The binder covers the exposed edge of a β-sheet on a HotDog ACOT-type domain-containing protein, along with the start of a neighbouring helix and the loops around it. This surface offers backbone groups for strand pairing, with nonpolar side chains lying between sheet and helix.

Target sequence: MDHAQESRFVEMVFPEQANHYGTLFGGTALNLMGRAAFMAATRHARQPVVMAASERVDFRVPVTVGQLVELVARVERVGRSSMSVAVDLFAETLTTGERVLAIHGGFTMVAVDADGRPTPLS

Starting design, a 70-residue minibinder: GILKYKKSVRMLLKFDLDTEEGVYNVTLTIIVTDEDGNEETHTYKFVVPKDNDDAIFDVVDYYLESYLHN

All structures and outcomes here come from computation, so they are plausible predictions that no measurement has checked.

At the start, the binder's first strand, from Val9 to Phe15, pairs with the target strand running from Ala52 to Phe59. The binder's helix lies across target Phe25, Gly26, Gly27 and Leu30, and its tail reaches target Asn19 and Tyr21.

## Round 1: Met11→Ile

Against the target, Met11→Ile makes for an essentially unchanged binder in the prediction. Like methionine, isoleucine at this strand position rests against target Leu30, Val57 and Phe59 and keeps the backbone hydrogen bonds to Arg56 and Val57. The starting design stays.

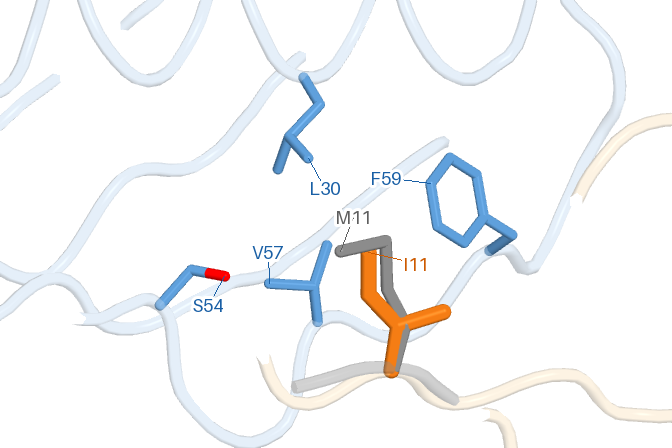
Met11→Ile beside target Leu30, Val57 and Phe59, with the old side chain gray, the new one orange and target residues blue. Throughout, dashed lines are the polar contacts of just the one model drawn; the text goes by what most predictions agree on, which may be fewer bonds.

## Round 2: Lys4→Arg and Glu65→Ala

With Lys4→Arg and Glu65→Ala installed, the binder is expected to prove about equivalent. Loop residue 4 only grazes the target either way. In the helix, alanine gives up glutamate's hydrogen bonds to target Asn19 and Gly26 and its contact with Phe25. Binder Tyr5 gains a backbone hydrogen bond to target Arg60, which may compensate. Neither replacement is kept.

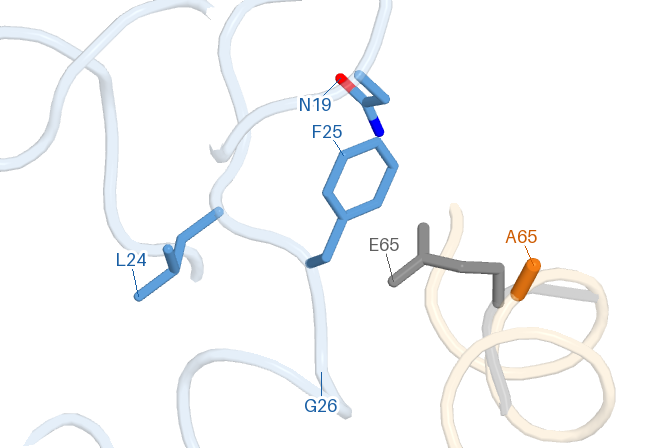
Glu65→Ala near target Asn19, Phe25 and Gly26.

## Round 3: Leu12→Asp and Asp61→Ser

Together, Leu12→Asp and Asp61→Ser leave the design a far stronger predicted binder. On the strand, Asp12 hydrogen-bonds to the backbone of target Arg56, which leucine only brushed. On the helix, Ser61 keeps aspartate's contact with target Phe25 and its hydrogen bond to the Gly27 backbone, but drops those to Gly26 and Thr28.

Binder Phe57 now settles against target Gly27, while binder Arg10 loses its salt bridge to target Asp58. The smaller serine may let the helix seat better, though the gain cannot be assigned to either replacement alone. Both are carried forward.

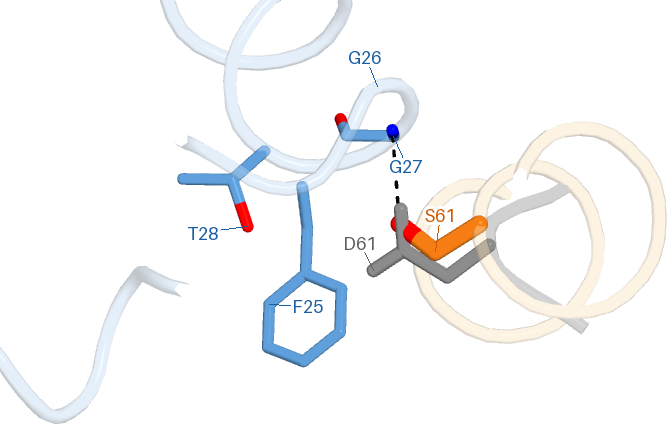
Asp61→Ser beside target Phe25, Gly26, Gly27 and Thr28.

## Round 4: Met11→Ile

The Met11→Ile variant is modelled to associate with the target about as readily as the best design so far. In this background isoleucine loses touch with target Leu30, but keeps the strand pairing and the packing against Val57 and Phe59, which appears to be enough. Met11 stays.

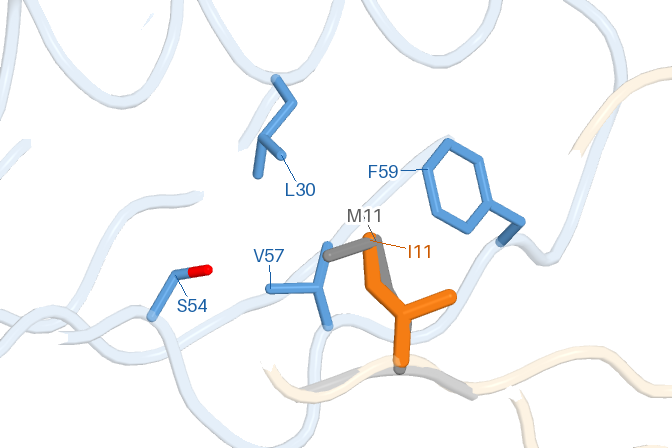
Met11→Ile among target Leu30, Ser54, Val57 and Phe59.

## Round 5: Asp54→Gln

Asp54→Gln makes for much the same predicted binding. From the binder's helix, glutamine forms a hydrogen bond with target Asn31, which aspartate hardly reaches. Such a bond may gain little over the bonds to water that it displaces. The replacement is set aside.

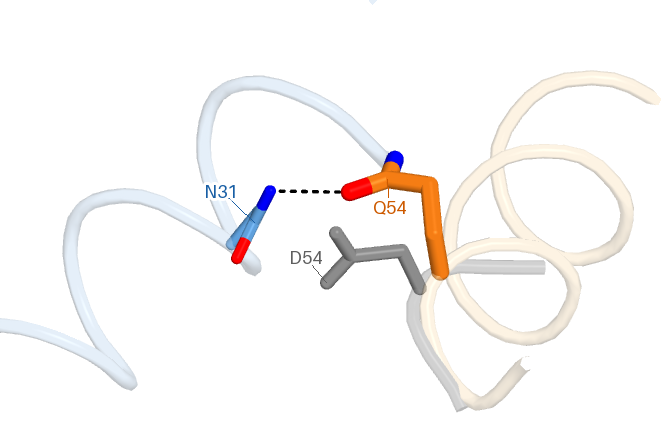
Asp54→Gln next to target Asn31.

## Round 6: Ser61→Leu

With Ser61→Leu installed, the binder is predicted to prove far inferior. Leucine still meets target Phe25, but its side chain cannot hydrogen-bond to the Gly27 backbone. Binder Phe57 and Val60 also lose contact with that glycine, suggesting that the added bulk props the helix away. Ser61 stays.

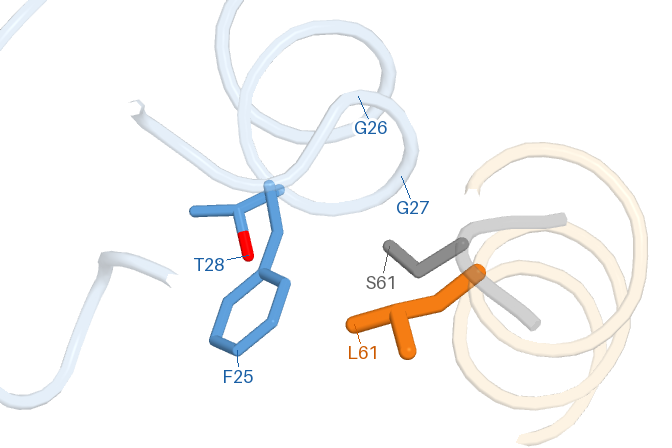
Ser61→Leu facing target Phe25, Gly26, Gly27 and Thr28.

## Round 7: Lys14→Val

Lys14→Val leaves an about equally good binder in the model. Lysine at this strand position only skims target Ala52 and Ala53, and valine skims just Ala52. Valine generally suits strands, but it has little to engage here and is not kept.

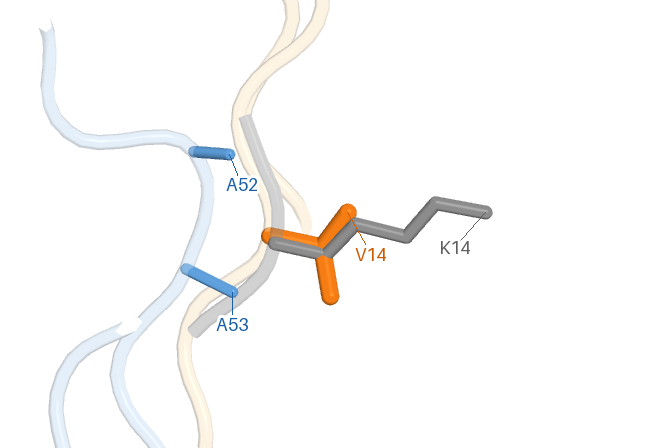
Lys14→Val near target Ala52 and Ala53.

## Round 8: Phe57→Val and Glu65→Gln

The variant with Phe57→Val and Glu65→Gln is predicted to associate far less readily than the best design so far. Valine touches target Gly27, Thr28 and Asn31 but misses Leu30, which the aromatic ring reached. Further along the binder's helix, glutamine loses glutamate's hold on target Asn19 and Phe25.

Losing Glu65 is tolerated in round 2, which points toward the missing ring as the larger cost, but neither round isolates it. Both replacements are dropped.

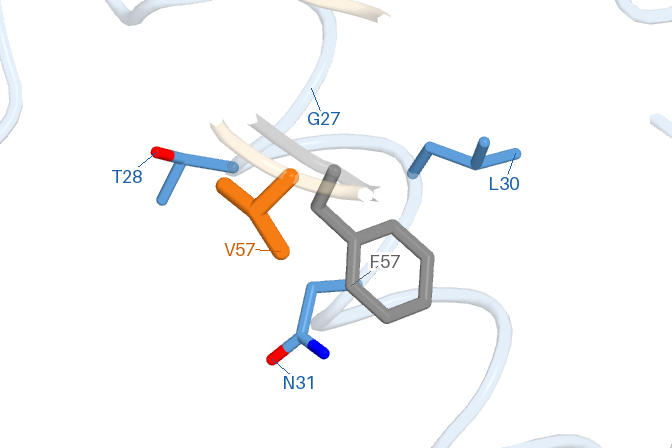
Phe57→Val beside target Gly27, Thr28, Leu30 and Asn31.

## Round 9: Met11→Trp

Against the target, Met11→Trp makes for a far worse predicted binder. The model finds no reliable placement for this variant, so its contacts cannot be read. Methionine and isoleucine both fit against target Val57 and Phe59, and tryptophan is probably too large for that space. Met11 stays.

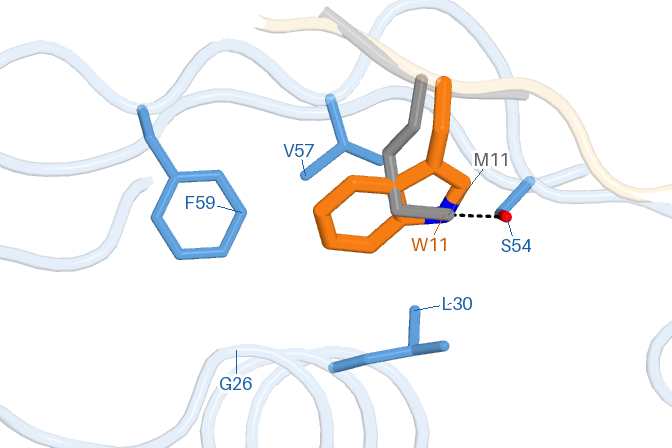
Met11→Trp with target Gly26, Leu30, Val57 and Phe59.

## Round 10: Asp53→Tyr

With Asp53→Tyr installed, the binder is expected to prove superior. Aspartate at this helix position has no lasting contact with the target, whereas tyrosine lightly touches target Met51. Binder Phe15 meanwhile loses its packing against target Ala53. An aromatic ring may suit the neighbourhood of a methionine better than a charge does, but so faint a contact does not fully explain the gain. Tyr53 is carried forward.

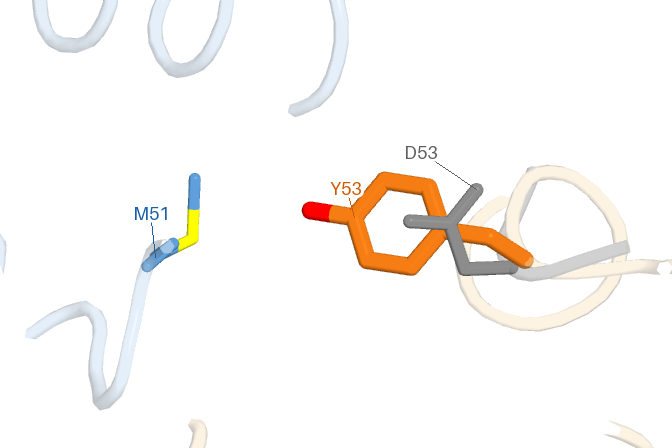
Asp53→Tyr near target Met51.

## Round 11: Asp12→Arg and His69→Asn

Asp12→Arg and His69→Asn leave the binder weaker in the prediction. Arginine loses aspartate's hydrogen bond to the backbone of target Arg56 and brings a like charge near that residue. In the binder's tail, histidine hydrogen-bonds to target Asn19 and Thr23 and leans on Tyr21, while asparagine merely grazes Asn19. Either loss could matter, and neither replacement is kept.

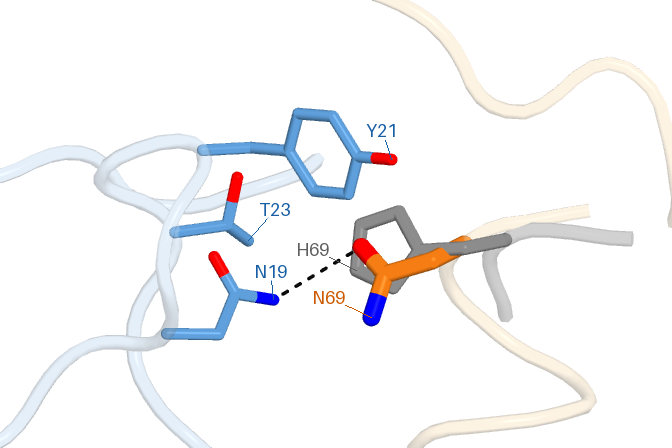
His69→Asn beside target Asn19, Tyr21 and Thr23.

## Round 12: Arg10→Lys and Val60→His

The variant carrying Arg10→Lys and Val60→His is computed to associate far less readily than the best design so far, and it has no dependable bound arrangement. Before the change, binder Arg10 lies against target Arg56 and Asp58, and binder Val60 against target Gly27 and Leu30. A larger, polar histidine in that snug spot seems the likelier problem, though the two effects are not separated. Both replacements are dropped.

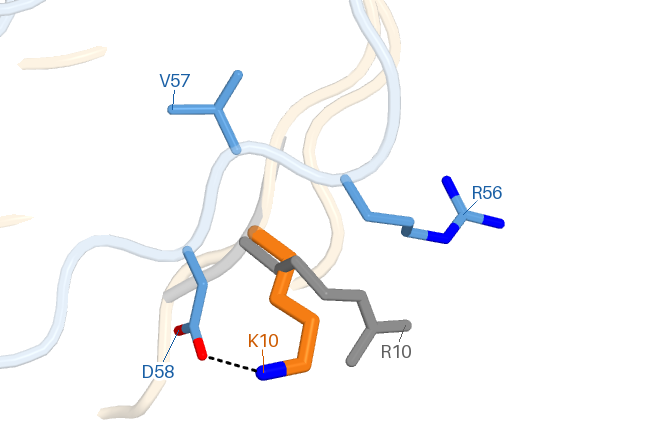
Arg10→Lys with target Arg56, Val57 and Asp58.

## Round 13: Ser66→Gln

Ser66→Gln makes for a binder with about the same predicted affinity. Neither side chain at this helix position makes steady contact with the target, which fits the lack of effect. Ser66 stays.

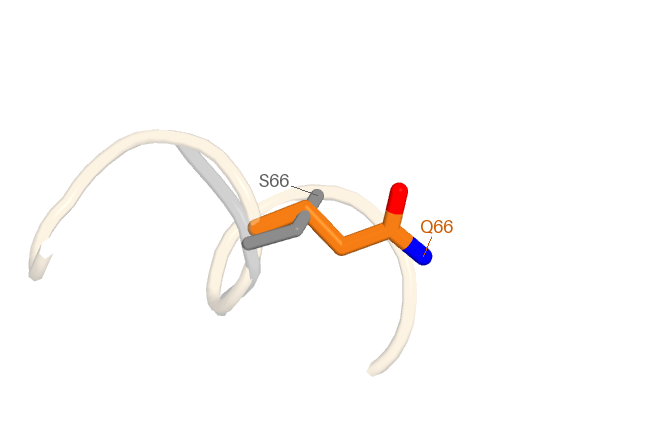
Ser66→Gln, with no target residue close enough to draw.

## Round 14: Phe15→Leu

With Phe15→Leu installed, the binder is predicted to prove superior. Leucine keeps this strand position's packing against target Met51 and its backbone hydrogen bond with Ala52. The difference appears nearby, where binder Phe57 now also reaches target Met51. The smaller side chain may make room for that ring. Leu15 is carried forward.

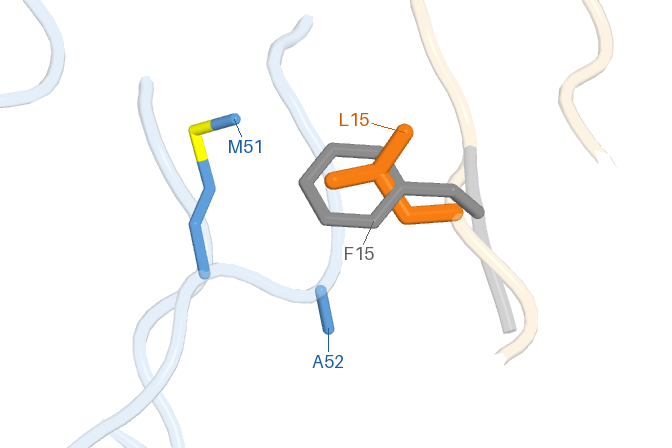
Phe15→Leu beside target Met51 and Ala52.

## Round 15: Lys4→Ile and Leu13→Arg

Lys4→Ile and Leu13→Arg leave a far weaker binder in the model. Loop residue 4 just brushes target Pro62, as before. On the strand, Arg13 keeps the backbone pairing with target Ser54 and adds hydrogen bonding and packing there, but binder Leu15 comes away from target Met51. A charge near this nonpolar patch may cost more than the new contacts return, although arginine is not tested alone. Neither replacement is kept.

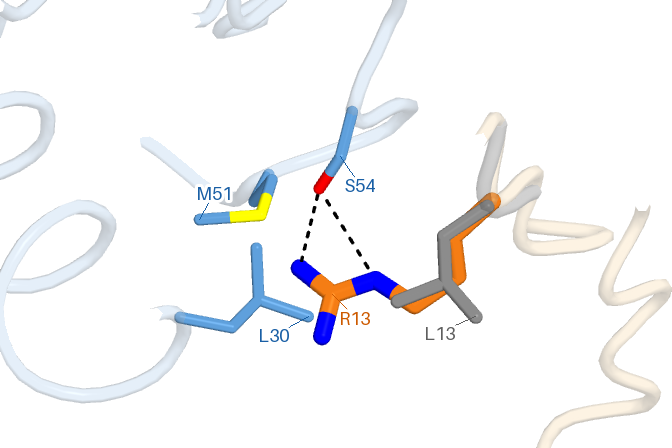
Leu13→Arg among target Leu30, Met51 and Ser54.

## Round 16: Ser61→Tyr

The Ser61→Tyr variant is expected to associate far less readily than the best design so far. Like leucine, tyrosine keeps contact with target Phe25 but loses the hydrogen bond to Gly27. Binder Phe57 and Val60 again part from that glycine, and binder Leu15 from target Met51. Crowding is the likely cause, and Ser61 stays.

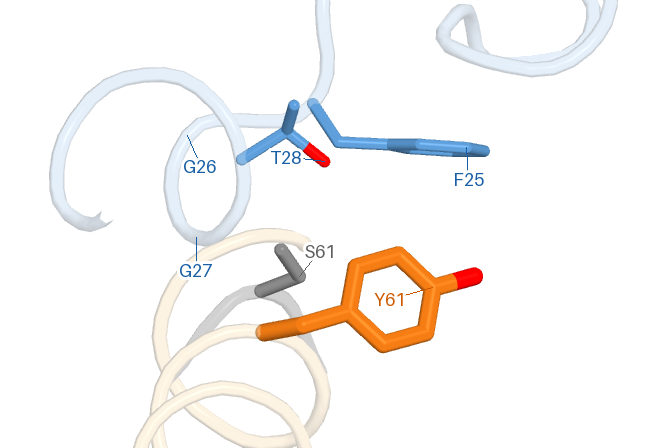
Ser61→Tyr facing target Phe25, Gly26, Gly27 and Thr28.

## Round 17: Ser61→Glu

Against the target, Ser61→Glu makes for a worse predicted binder. Glutamate lies against target Phe25 and Gly27 and trades serine's hydrogen bond for one to Thr28, while binder Phe57 and Val60 lose target Gly27. Keeping a polar link to the start of the target helix may be why it costs less than leucine or tyrosine. It is not kept.

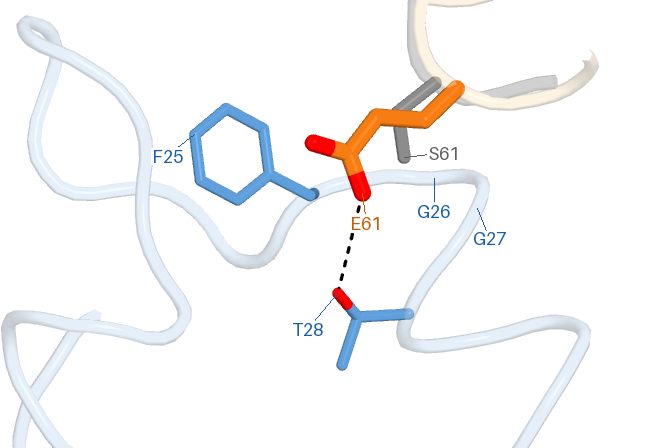
Ser61→Glu beside target Phe25, Gly26, Gly27 and Thr28.

## The overall best design

The best design is the one from round 14, which carries Leu12→Asp, Phe15→Leu, Asp53→Tyr and Asp61→Ser. It is predicted to bind far better than the starting design, and its interface is modelled with confidence.

Final sequence: GILKYKKSVRMDLKLDLDTEEGVYNVTLTIIVTDEDGNEETHTYKFVVPKDNYDAIFDVVSYYLESYLHN

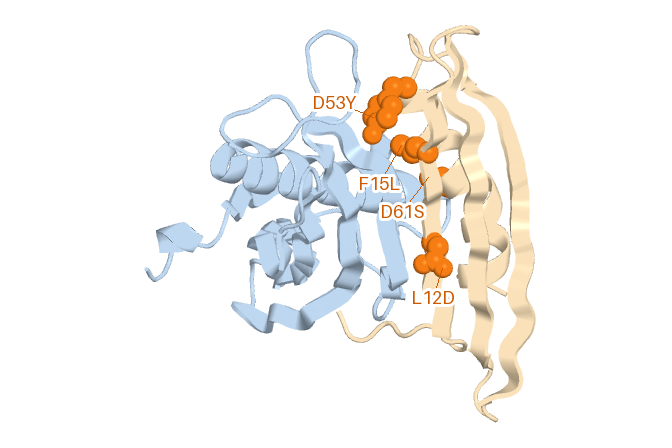
The whole final complex, with the target pale blue, the binder pale orange and the side chains that differ from the start as orange spheres.

## What this target wants

The predictions favor a strand that pairs with the target's sheet edge through the backbones of binder residues 9, 11, 13 and 15. Position 11 suits a medium-sized nonpolar side chain, methionine or isoleucine, against target Val57 and Phe59. Near target Met51, leucine is preferred to phenylalanine at binder position 15, and tyrosine to aspartate at 53.

On the binder's helix, they favor a small hydrogen-bonding residue at 61, where serine outperforms leucine, tyrosine and glutamate, apparently by letting Phe57 and Val60 rest on target Gly27 and Leu30. Binder Tyr5, Leu64 and Leu68 cover target Phe59 but are never varied. Binder Asp12 and His69 supply hydrogen bonds that look worth keeping, although the evidence for them, as for Leu13, Phe57 and Val60, comes only from paired replacements.

The predictions argue most clearly against tryptophan at 11 and bulk at 61, and more tentatively against a charge at 13, a small side chain at 57 or a large polar one at 60. The replacements tried at peripheral positions 14, 54 and 66 change little, so close fit at the centre of the interface appears to matter more than an extra contact at its rim.